User: The target is a response regulatory domain-containing protein from Bradyrhizobium.

Target sequence: MADGLSVFLVEDEALIRMMIADMVEELGHHVVAEADNVRDASAFAMTAQYDLAILDINLMGVYVDPVADLIERRGKPFLFATGYGPELLPSLLRRRPILRKPIAMDQLKAMIDSMFPERSAKVPS

Starting nanobody, numbered sequentially along its chain: QLQLVESGGGLVQAGGSMRLSCAASRNVVFAIAGWHRQAPGKQRELVAKIFGGKTTYADSVKGRFTISRDNTKNTVYLQMNSLKVEDTAVYYCAAVPAENMEAYWGQGTQVTVSS

Computed backbone of the complex, before any changes:
């Protein structure tokens, strides 16, 4: 029985995507859908079963807003991962949880824990 | 700025062994490092990777290939044993430094396994 979150991951660089997926798995969660382009990301955002979305905006800054909008309409939490410089951060980051690359394991864990405080301790039944 | 240089490829008989090396051009700590390969007419595939001291292998190479690294030499290795003709491909080193999370790829080294 898996207690971890189901994660939808959007990242266009294959090695970076694998690294973030490995971080997610190391934290006890699991990646259930991956997309490297806006078309697949939009389709998964609307149809896949996930608890959290992680969206890289470096490649898809213009297009990722529609994907984020779809996730938001489903009432699902999401966060942005970005390597953008400070001049882009305020316009892209307002009212949204953001992890700045390079992403450390402890930063990812802290962000997820803050977004899902109830899951930080398993409730026995 | 950072360069990854592969070495050790070439021609080998089936059943033989070969060791690939991937050296970084400067001192760097990798968050993830690994080897990919691309056979003719096929898509590039993961062969092996190291993340956080854990190794992962493609099913087709488990038990035959071993990935390792020497951080003092900024070098990643792929030991390939019991080679098969199906292992023929261009092998690429790939890595992401912990400090900037940018992906770097080597230019590739040809491995040819003859029967």
């Amino acid at each position: 029985m898996a207690d971890g979150l189901s994660v939808f991951l959007v990242e266009d660089e294959a090695l970076i995507r694998m690294m973030i997926a490995d971080m997610v798995e190391e934290l006890g969660h699991h990646v259930v859908a991956e997309a490297d382009n806006v078309r697949d990301a939009s389709a998964f955002a609307m149809t896949a079963q996930y608890d959290l979305a992680i969206l890289d905006i470096n490649l898809m800054g213009v297009y990722v807003d529609p994907v984020a909008d779809l996730i938001e309409r489903r009432g699902k939490p999401f966060l942005f991962a970005t390597g953008y410089g400070p001049e882009l951060l305020p316009s892209l980051l307002r009212r949204r949880p953001i992890l700045r690359k390079p992403i450390a394991m402890d930063q990812l864990k802290a962000m997820i824990d803050s977004m899902f405080p109830e899951r930080s301790a398993k409730v026995p039944s | 700025q950072l360069q990854l240089v592969e070495s050790g490829g070439g021609l080998v008989q089936a059943g033989g062994s070969m060791r690939l090396s991937c050296a970084a051009s400067r001192n760097v700590v990798f968050a993830i490092a690994g080897w990919h390969r691309q056979a003719p007419g096929k898509q590039r595939e993961l062969v092996a990777k190291i993340f956080g001291g854990k190794t992962t292998y493609a099913d087709s190479v488990k038990g035959r290939f071993t990935i390792s690294r020497d951080n003092t030499k900024n070098t990643v290795y792929l030991q390939m044993n019991s080679l098969k003709v199906e292992d023929t491909a261009v092998y690429y080193c790939a890595a992401v430094p912990a400090e900037n999370m940018e992906a770097y790829w080597g230019q590739g080294t040809q491995v040819t396994v003859s029967s």

Model: All structures and outcomes here come from computed predictions rather than measurements.

User: In the binder's CDR2, Lys49 forms a salt bridge with target Asp22, while CDR3 Asn100 grazes target Pro102. Would K49N/N100Y be expected to bind less well than the starting design?

Model: Yes, much weaker binding is predicted, so the start remains the working design. The candidate has no reliable docked structure. Losing the charge that pairs with target Asp22 is a plausible cause, though Tyr100 may contribute.

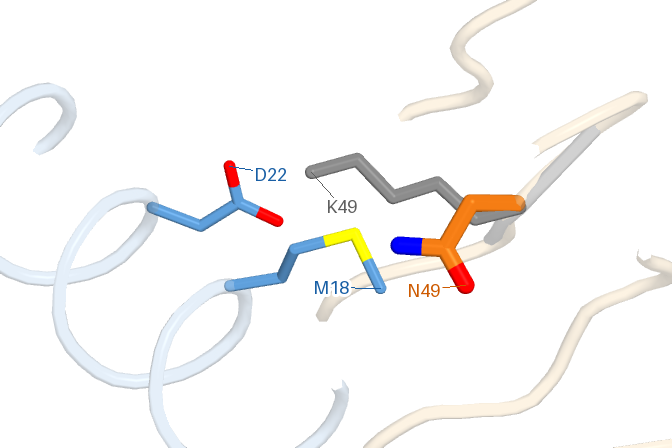
K49N is overlaid on the earlier pose, with the old side chain gray, the new one orange, and target Met18 and Asp22 blue. Throughout, dashed lines are the polar contacts of just the one model drawn; a bond that most other predictions lack is treated as absent in the text.

User: Binder Val28, Ala33 and Gly52 make no consistent target contact. How does V28P/A33V/G52R stack up against the working design?

Model: Ahead of it in predicted binding, so all three mutations carry forward. Arg52 reaches from CDR2 to target Met105 and forms a salt bridge with target Glu26. That pairing probably helps, although the two CDR1 mutations could act through loop shape.

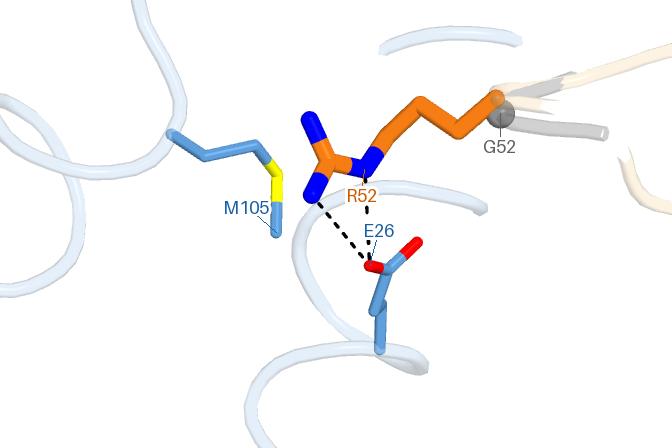
G52R is shown with target Glu26 and Met105.

User: Ala98 and Asn100 in CDR3 only brush target Pro102. Can A98R/N100D be expected to out-bind the working design?

Model: No, it is predicted to fall far short. Both new side chains stay peripheral, and binder Met101 loses contact with target Lys101. These small shifts do not explain so large a drop.

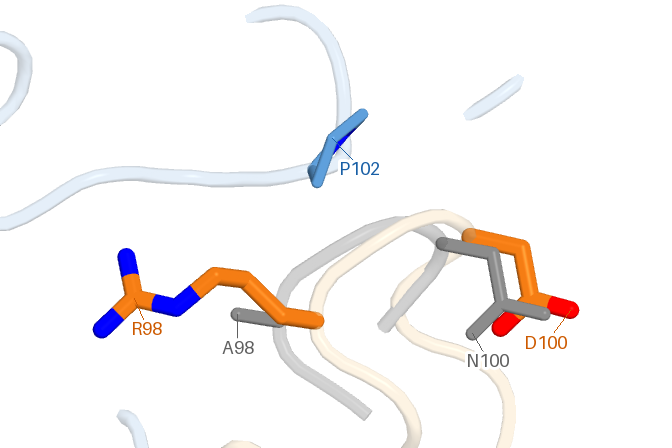
A98R/N100D is shown with target Pro102.

User: Binder Phe51 rests against target Asp22, Met23 and Glu26, while binder Ala98 and Asn100 skim target Pro102. Would weaker binding be expected from F51I/A98I/N100S?

Model: Yes, weaker binding is predicted. Ile51 keeps only target Asp22, whose salt bridge passes from binder Lys49 to Arg52, and binder Val96 loses target Met19. Isoleucine, branched near the backbone, may fit this helix poorly, but its effect is not isolated.

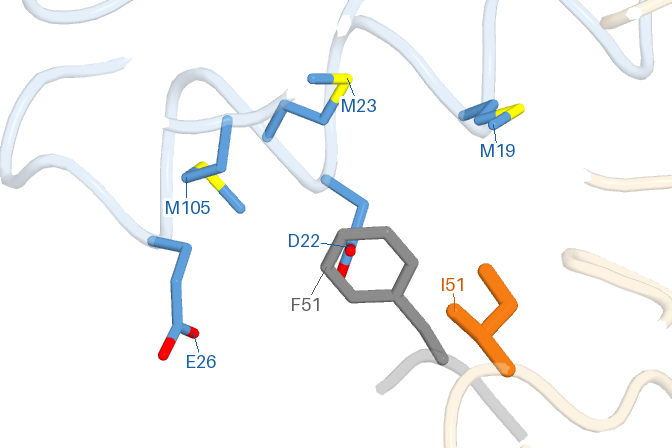
F51I is shown with target Met19, Asp22, Met23, Glu26 and Met105.

User: In CDR3, Ala94 touches target Leu15, Val96 touches target Leu15, Ile16 and Met19, and Ala103 touches target Glu13, Leu15 and Ile16. How does A94M/V96M/A103R compare with the working design?

Model: Far behind it in predicted binding, with no dependable placement on the target. All three side chains grow, which likely crowds a close fit around target Leu15.

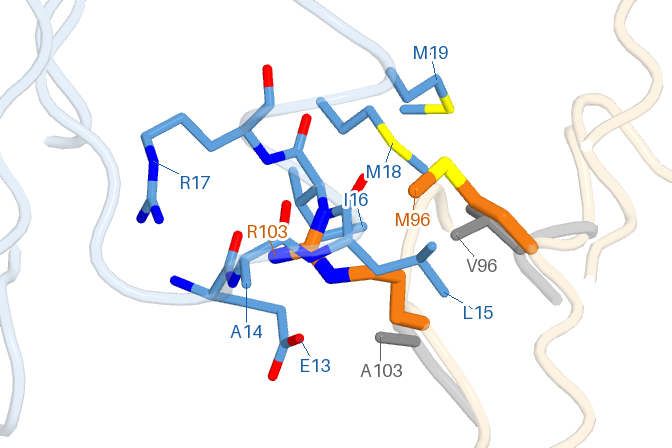
V96M/A103R is overlaid on the earlier pose near target Glu13, Leu15, Ile16 and Met19.

User: Binder Lys49 contacts target Met18 and pairs with Asp22, while binder Met101 lies against target Met19, Lys101, Pro102 and Ile103. Is K49Y/M101L predicted to out-bind the working design?

Model: No, modelled binding falls far short, and the bound arrangement is uncertain. Tyrosine cannot keep the salt bridge, and leucine has less reach than methionine. Either could be responsible.

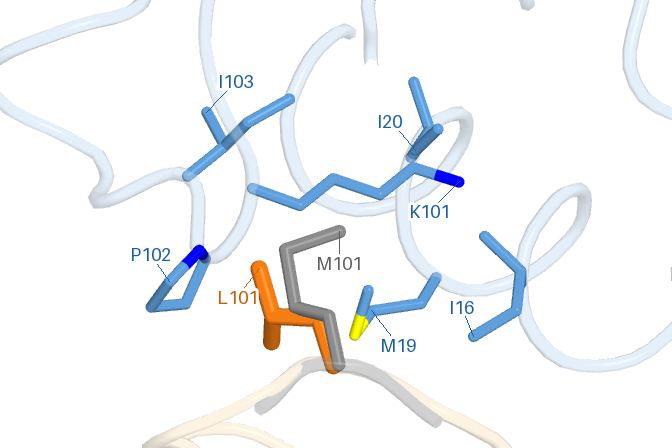
M101L is overlaid on the earlier pose near target Ile16, Met19, Ile20 and Lys101 to Ile103.

User: CDR1 Ile32 meets target Leu15, Met18 and Met19, and binder Phe51 meets target Asp22, Met23 and Glu26. Would I32L/F51L be expected to bind less well?

Model: No, better binding is predicted, and this becomes the working design. Leu32 touches target Leu15 and Met19, and Leu51 touches target Met19 and Asp22. Binder Arg52 replaces Lys49 as that aspartate's partner. The leucines may fit more comfortably around target Met19, though neither can be credited alone.

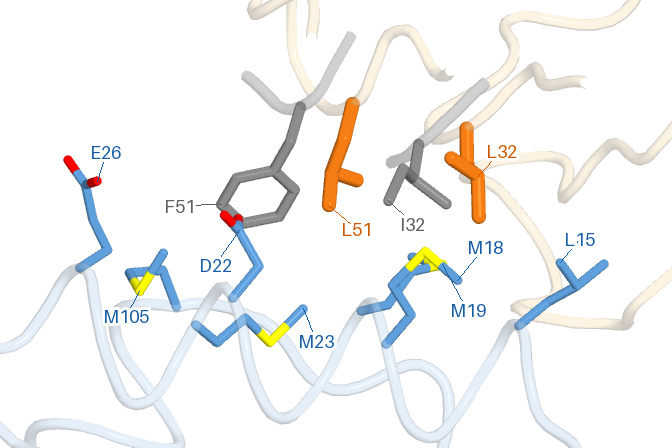
I32L/F51L is shown with target Leu15, Met18, Met19, Asp22 and Met23.

User: Those two binder leucines now share target Met19, and binder Arg52 pairs with target Asp22. How does L32H/L51F/R52D stack up?

Model: Behind the working design in predicted binding. His32 adds target Met18, Phe51 adds target Met23 and Met105, and binder Lys49 regains its salt bridge. However, Asp52 sits near the similarly negative target Glu26. Repulsion there, or polar histidine on a hydrophobic patch, may outweigh the added contacts.

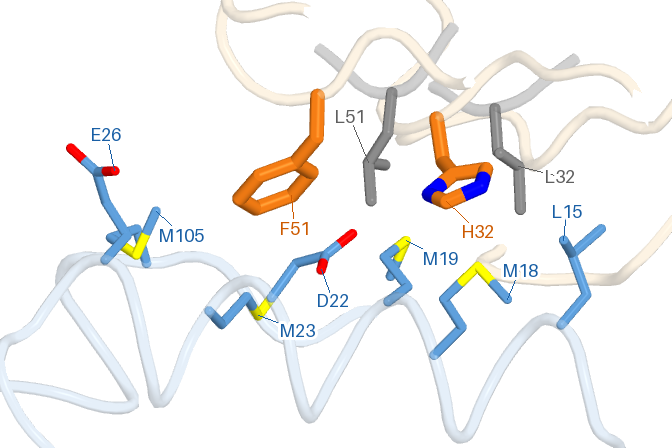
L32H/L51F is shown with target Leu15, Met18, Met19, Met23 and Met105.

User: Binder Ala94 sits against target Leu15, and binder Ala103 against target Glu13, Leu15 and Ile16. Can A94K/A103R be expected to out-bind the working design?

Model: No, it is predicted to fall far short, and no credible complex emerges. Although target Glu13 offers an opposite charge, long cationic side chains probably lack room against this mostly hydrophobic stretch.

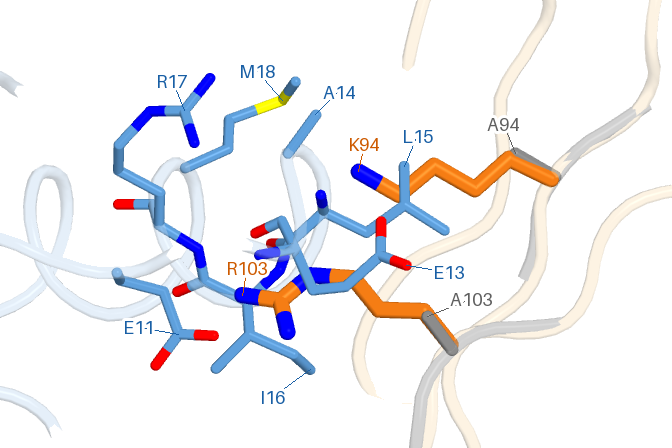
A94K/A103R is overlaid on the earlier pose near target Glu13, Leu15 and Ile16.

User: Binder Val29 has no stable contact, while Leu32 touches target Leu15 and Met19, and Leu51 touches target Met19 and Asp22. Would weaker binding be expected from V29D/L32W/L51F?

Model: No, comparable binding is predicted, and the working design stays. Asp29 remains off the interface, Trp32 adds target Met18 and a hydrogen bond to Asp22, and Phe51 adds target Met23. The salt bridge to target Asp22 shifts from binder Arg52 to Lys49. The extra contacts bring no evident net gain.

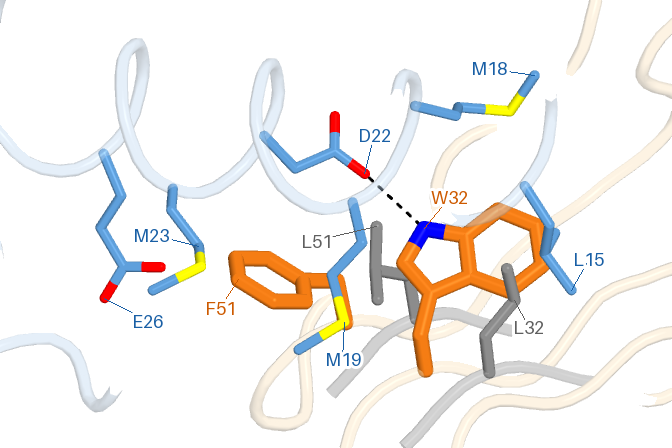
L32W/L51F is shown with target Leu15, Met18, Met19, Asp22 and Met23.

User: Binder Arg52 pairs with target Asp22, while binder Asn100 and Glu102 lightly touch target Pro102 and Ile16, respectively. How does R52N/N100E/E102W compare?

Model: Far behind in computed binding. Asn52 loses the salt bridge, the other new residues stay marginal, and binder Ala103 loses target Ile16. Removing a positive charge beside the target's acidic patch is a likely contributor.

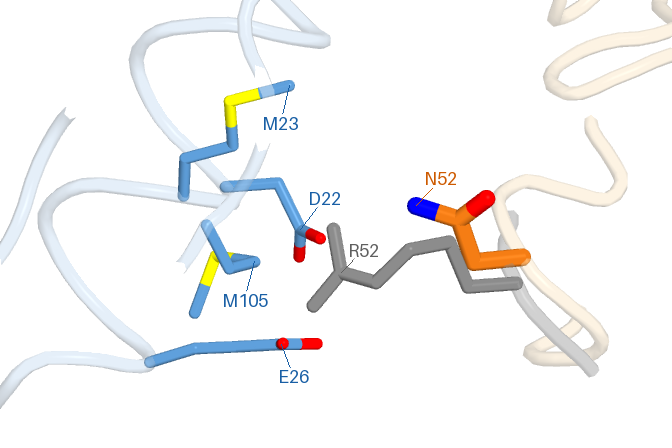
R52N is shown with target Asp22, Met23, Glu26 and Met105.

User: Binder Leu51 touches target Met19 and Asp22, and binder Ala94 touches target Leu15. Binder Met101 now spans target Ile16, Met19, Ile20 and Lys101 to Ile103. Can L51F/A94D/M101W be expected to out-bind the working design?

Model: Yes, it is predicted to, and all three mutations carry forward. Trp101 keeps the methionine's contacts and, like Phe51, adds target Met23. Asp94 still touches target Leu15, and binder Lys49 takes over the salt bridge to target Asp22. The broad indole ring plausibly fills the hydrophobic space between the target's helix and loop more completely.

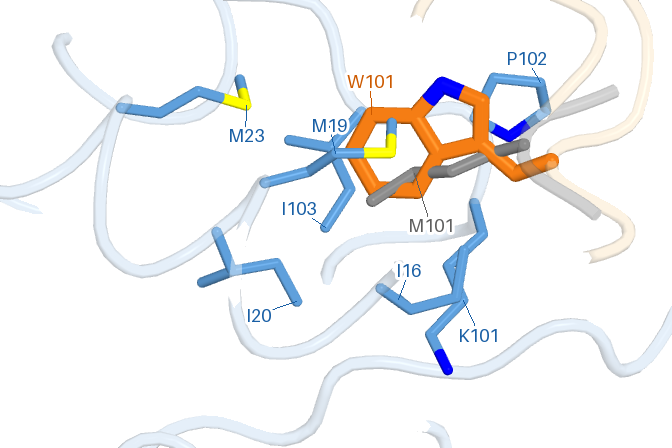
M101W is shown with target Ile16, Met19, Ile20, Met23 and Lys101 to Ile103.

User: Binder Trp101 occupies that space, Asp94 contacts target Leu15, and binder Ala95 just grazes the same leucine. Would D94V/A95W/W101V be expected to bind less well?

Model: Yes, much weaker binding is predicted, with no trustworthy docking. Valine is probably too short to replace the indole, and a bulky Trp95 might distort the base of CDR3.

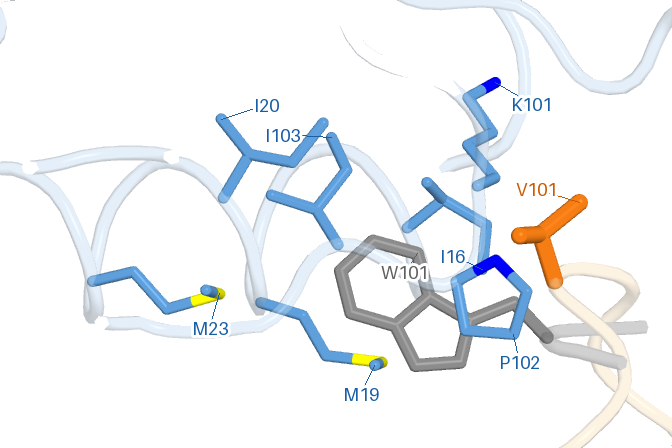
W101V is overlaid on the earlier pose near target Ile16, Met19, Ile20, Met23 and Pro102.

User: Binder Leu32 covers target Leu15, Met18 and Met19, binder Glu99 brushes target Pro102, and Trp101 reaches target Met23. How does L32W/E99D/W101M stack up?

Model: Behind the working design in predicted binding. Trp32 and Asp99 gain no partners, Met101 misses target Met23, and binder Leu46 and Lys49 lose target Met18. Reduced packing at either spot could explain it.

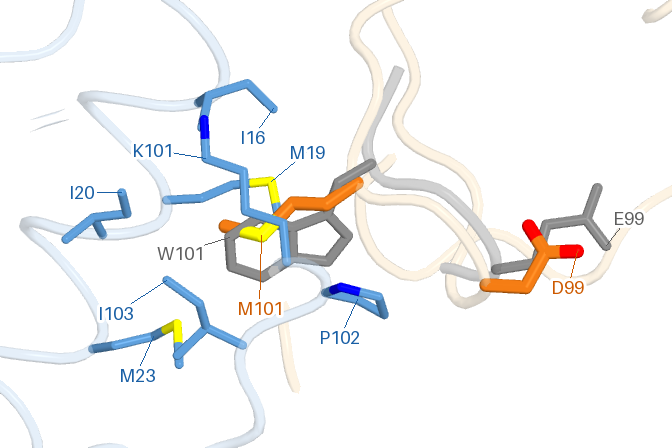
E99D/W101M is shown with target Met19, Met23 and Lys101 to Ile103.

User: With binder Leu32 and Trp101 making those same contacts and binder Ala98 skimming target Pro102, can L32F/A98R/W101M be expected to out-bind the working design?

Model: No, it is predicted to fall short. Phe32 touches the same residues as leucine, Arg98 hardly engages, and Met101 again misses target Met23. An aromatic ring in CDR1 apparently does not compensate for the one removed from CDR3.

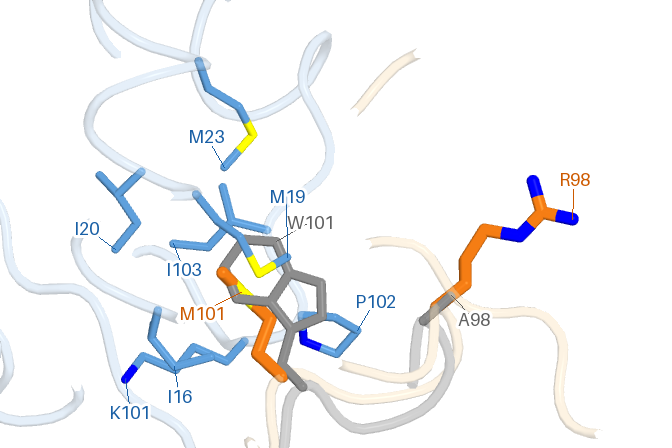
A98R/W101M is shown with target Met19, Met23 and Lys101 to Ile103.

User: Binder Val29 lies off the interface, while Trp101 sits between the target's helix and loop. Would weaker binding be expected from V29T/W101M?

Model: Yes, weaker binding is predicted. Thr29 makes no lasting contact, and Met101 loses target Met23. Despite some added packing elsewhere, this points more directly to the missing tryptophan.

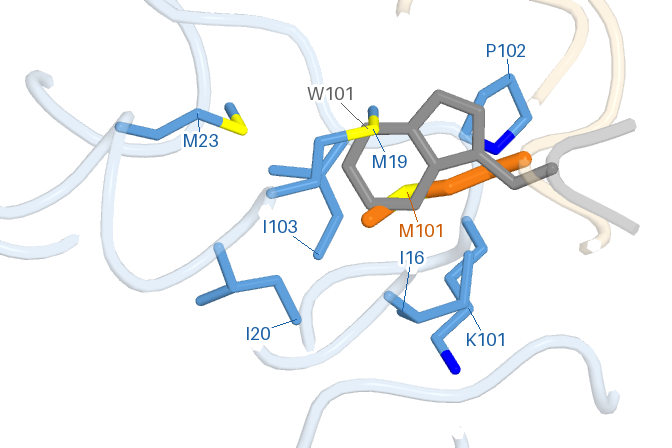
W101M is shown with target Ile16, Met19, Ile20, Met23 and Pro102.

User: Binder Phe30 also lacks a steady contact, unlike Trp101 in its pocket. How does F30L/W101M compare with the working design?

Model: Behind it in modelled binding. Leu30 stays off the interface, and Met101 fails to reach target Met23. Every candidate restoring this methionine does worse whatever accompanies it, which supports a preference for tryptophan.

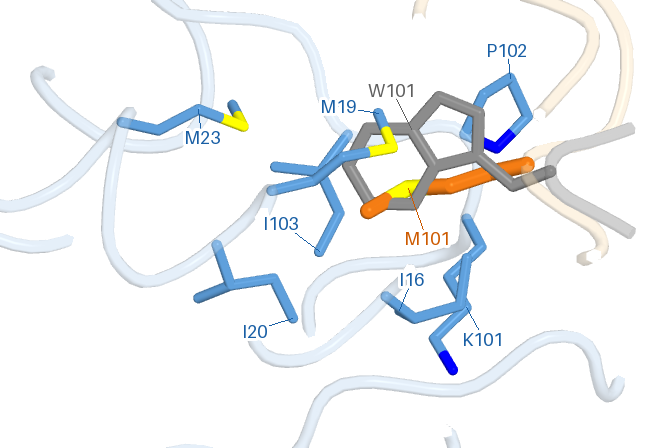
W101M is shown with target Ile16, Met19, Ile20, Met23 and Ile103.

User: Binder Leu32 covers target Leu15, Met18 and Met19. Binder Arg52 pairs with target Glu26 and touches Met105, and binder Ala103 meets target Glu13 and Leu15. Can L32I/R52S/A103T be expected to out-bind the working design?

Model: No, it is predicted to fall far short, with no well-defined binding mode. Serine removes the salt bridge, and threonine may crowd target Leu15. Earlier designs dock with Ile32, making it a less likely main cause.

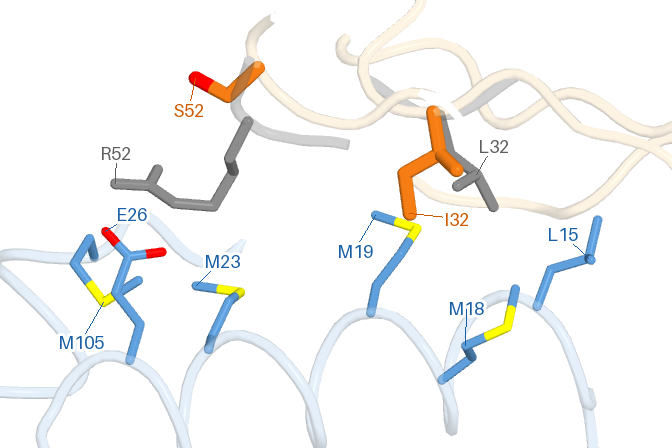
L32I/R52S is overlaid on the earlier pose near target Leu15, Met19, Glu26 and Met105.

User: Which design ranks best overall?

Model: The one carrying V28P/I32L/A33V/G52R/A94D/M101W relative to the start, with position 51 back at phenylalanine. It has a confidently modelled interface and is predicted to bind far better than the starting design.

Its sequence: QLQLVESGGGLVQAGGSMRLSCAASRNPVFALVGWHRQAPGKQRELVAKIFRGKTTYADSVKGRFTISRDNTKNTVYLQMNSLKVEDTAVYYCDAVPAENWEAYWGQGTQVTVSS

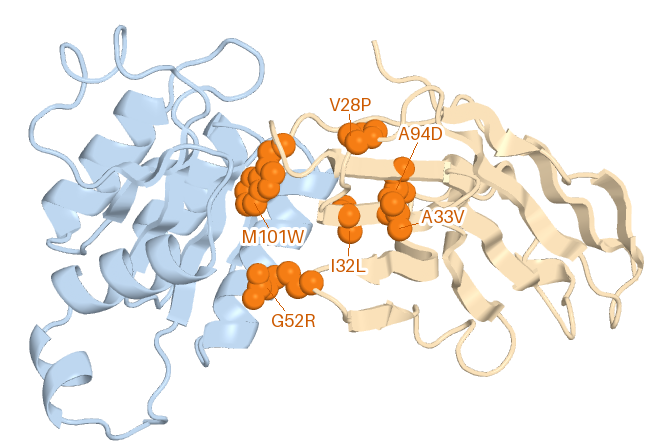
The whole complex shows the target in pale blue and the binder in pale orange, with side chains that differ from the start as orange spheres.

User: What does this target want from a binder?

Model: The predictions favor hydrophobic coverage of the target helix from Leu15 to Met23. Binder Trp101 has the best support, placing a large aromatic ring between that helix and the target's Lys101 to Ile103 loop. Binder Leu32, Leu46, Val96 and Phe51 complete the packing, with leucine also workable at 51. Framework Trp105 adds a hydrogen bond to target Glu13.

They also favor positive side chains at binder positions 49 and 52, facing target Asp22 and Glu26, and compact ones near target Leu15: alanine at binder position 103, and alanine or aspartate at 94.

Candidates fare worse in prediction when they remove either positive charge, shrink Trp101, or put bulky residues at binder positions 94 to 96 or 103. Those altering the peripheral binder positions 98 to 100 or 102 show no benefit either. Because the mutations come in groups, each single-position preference remains an inference.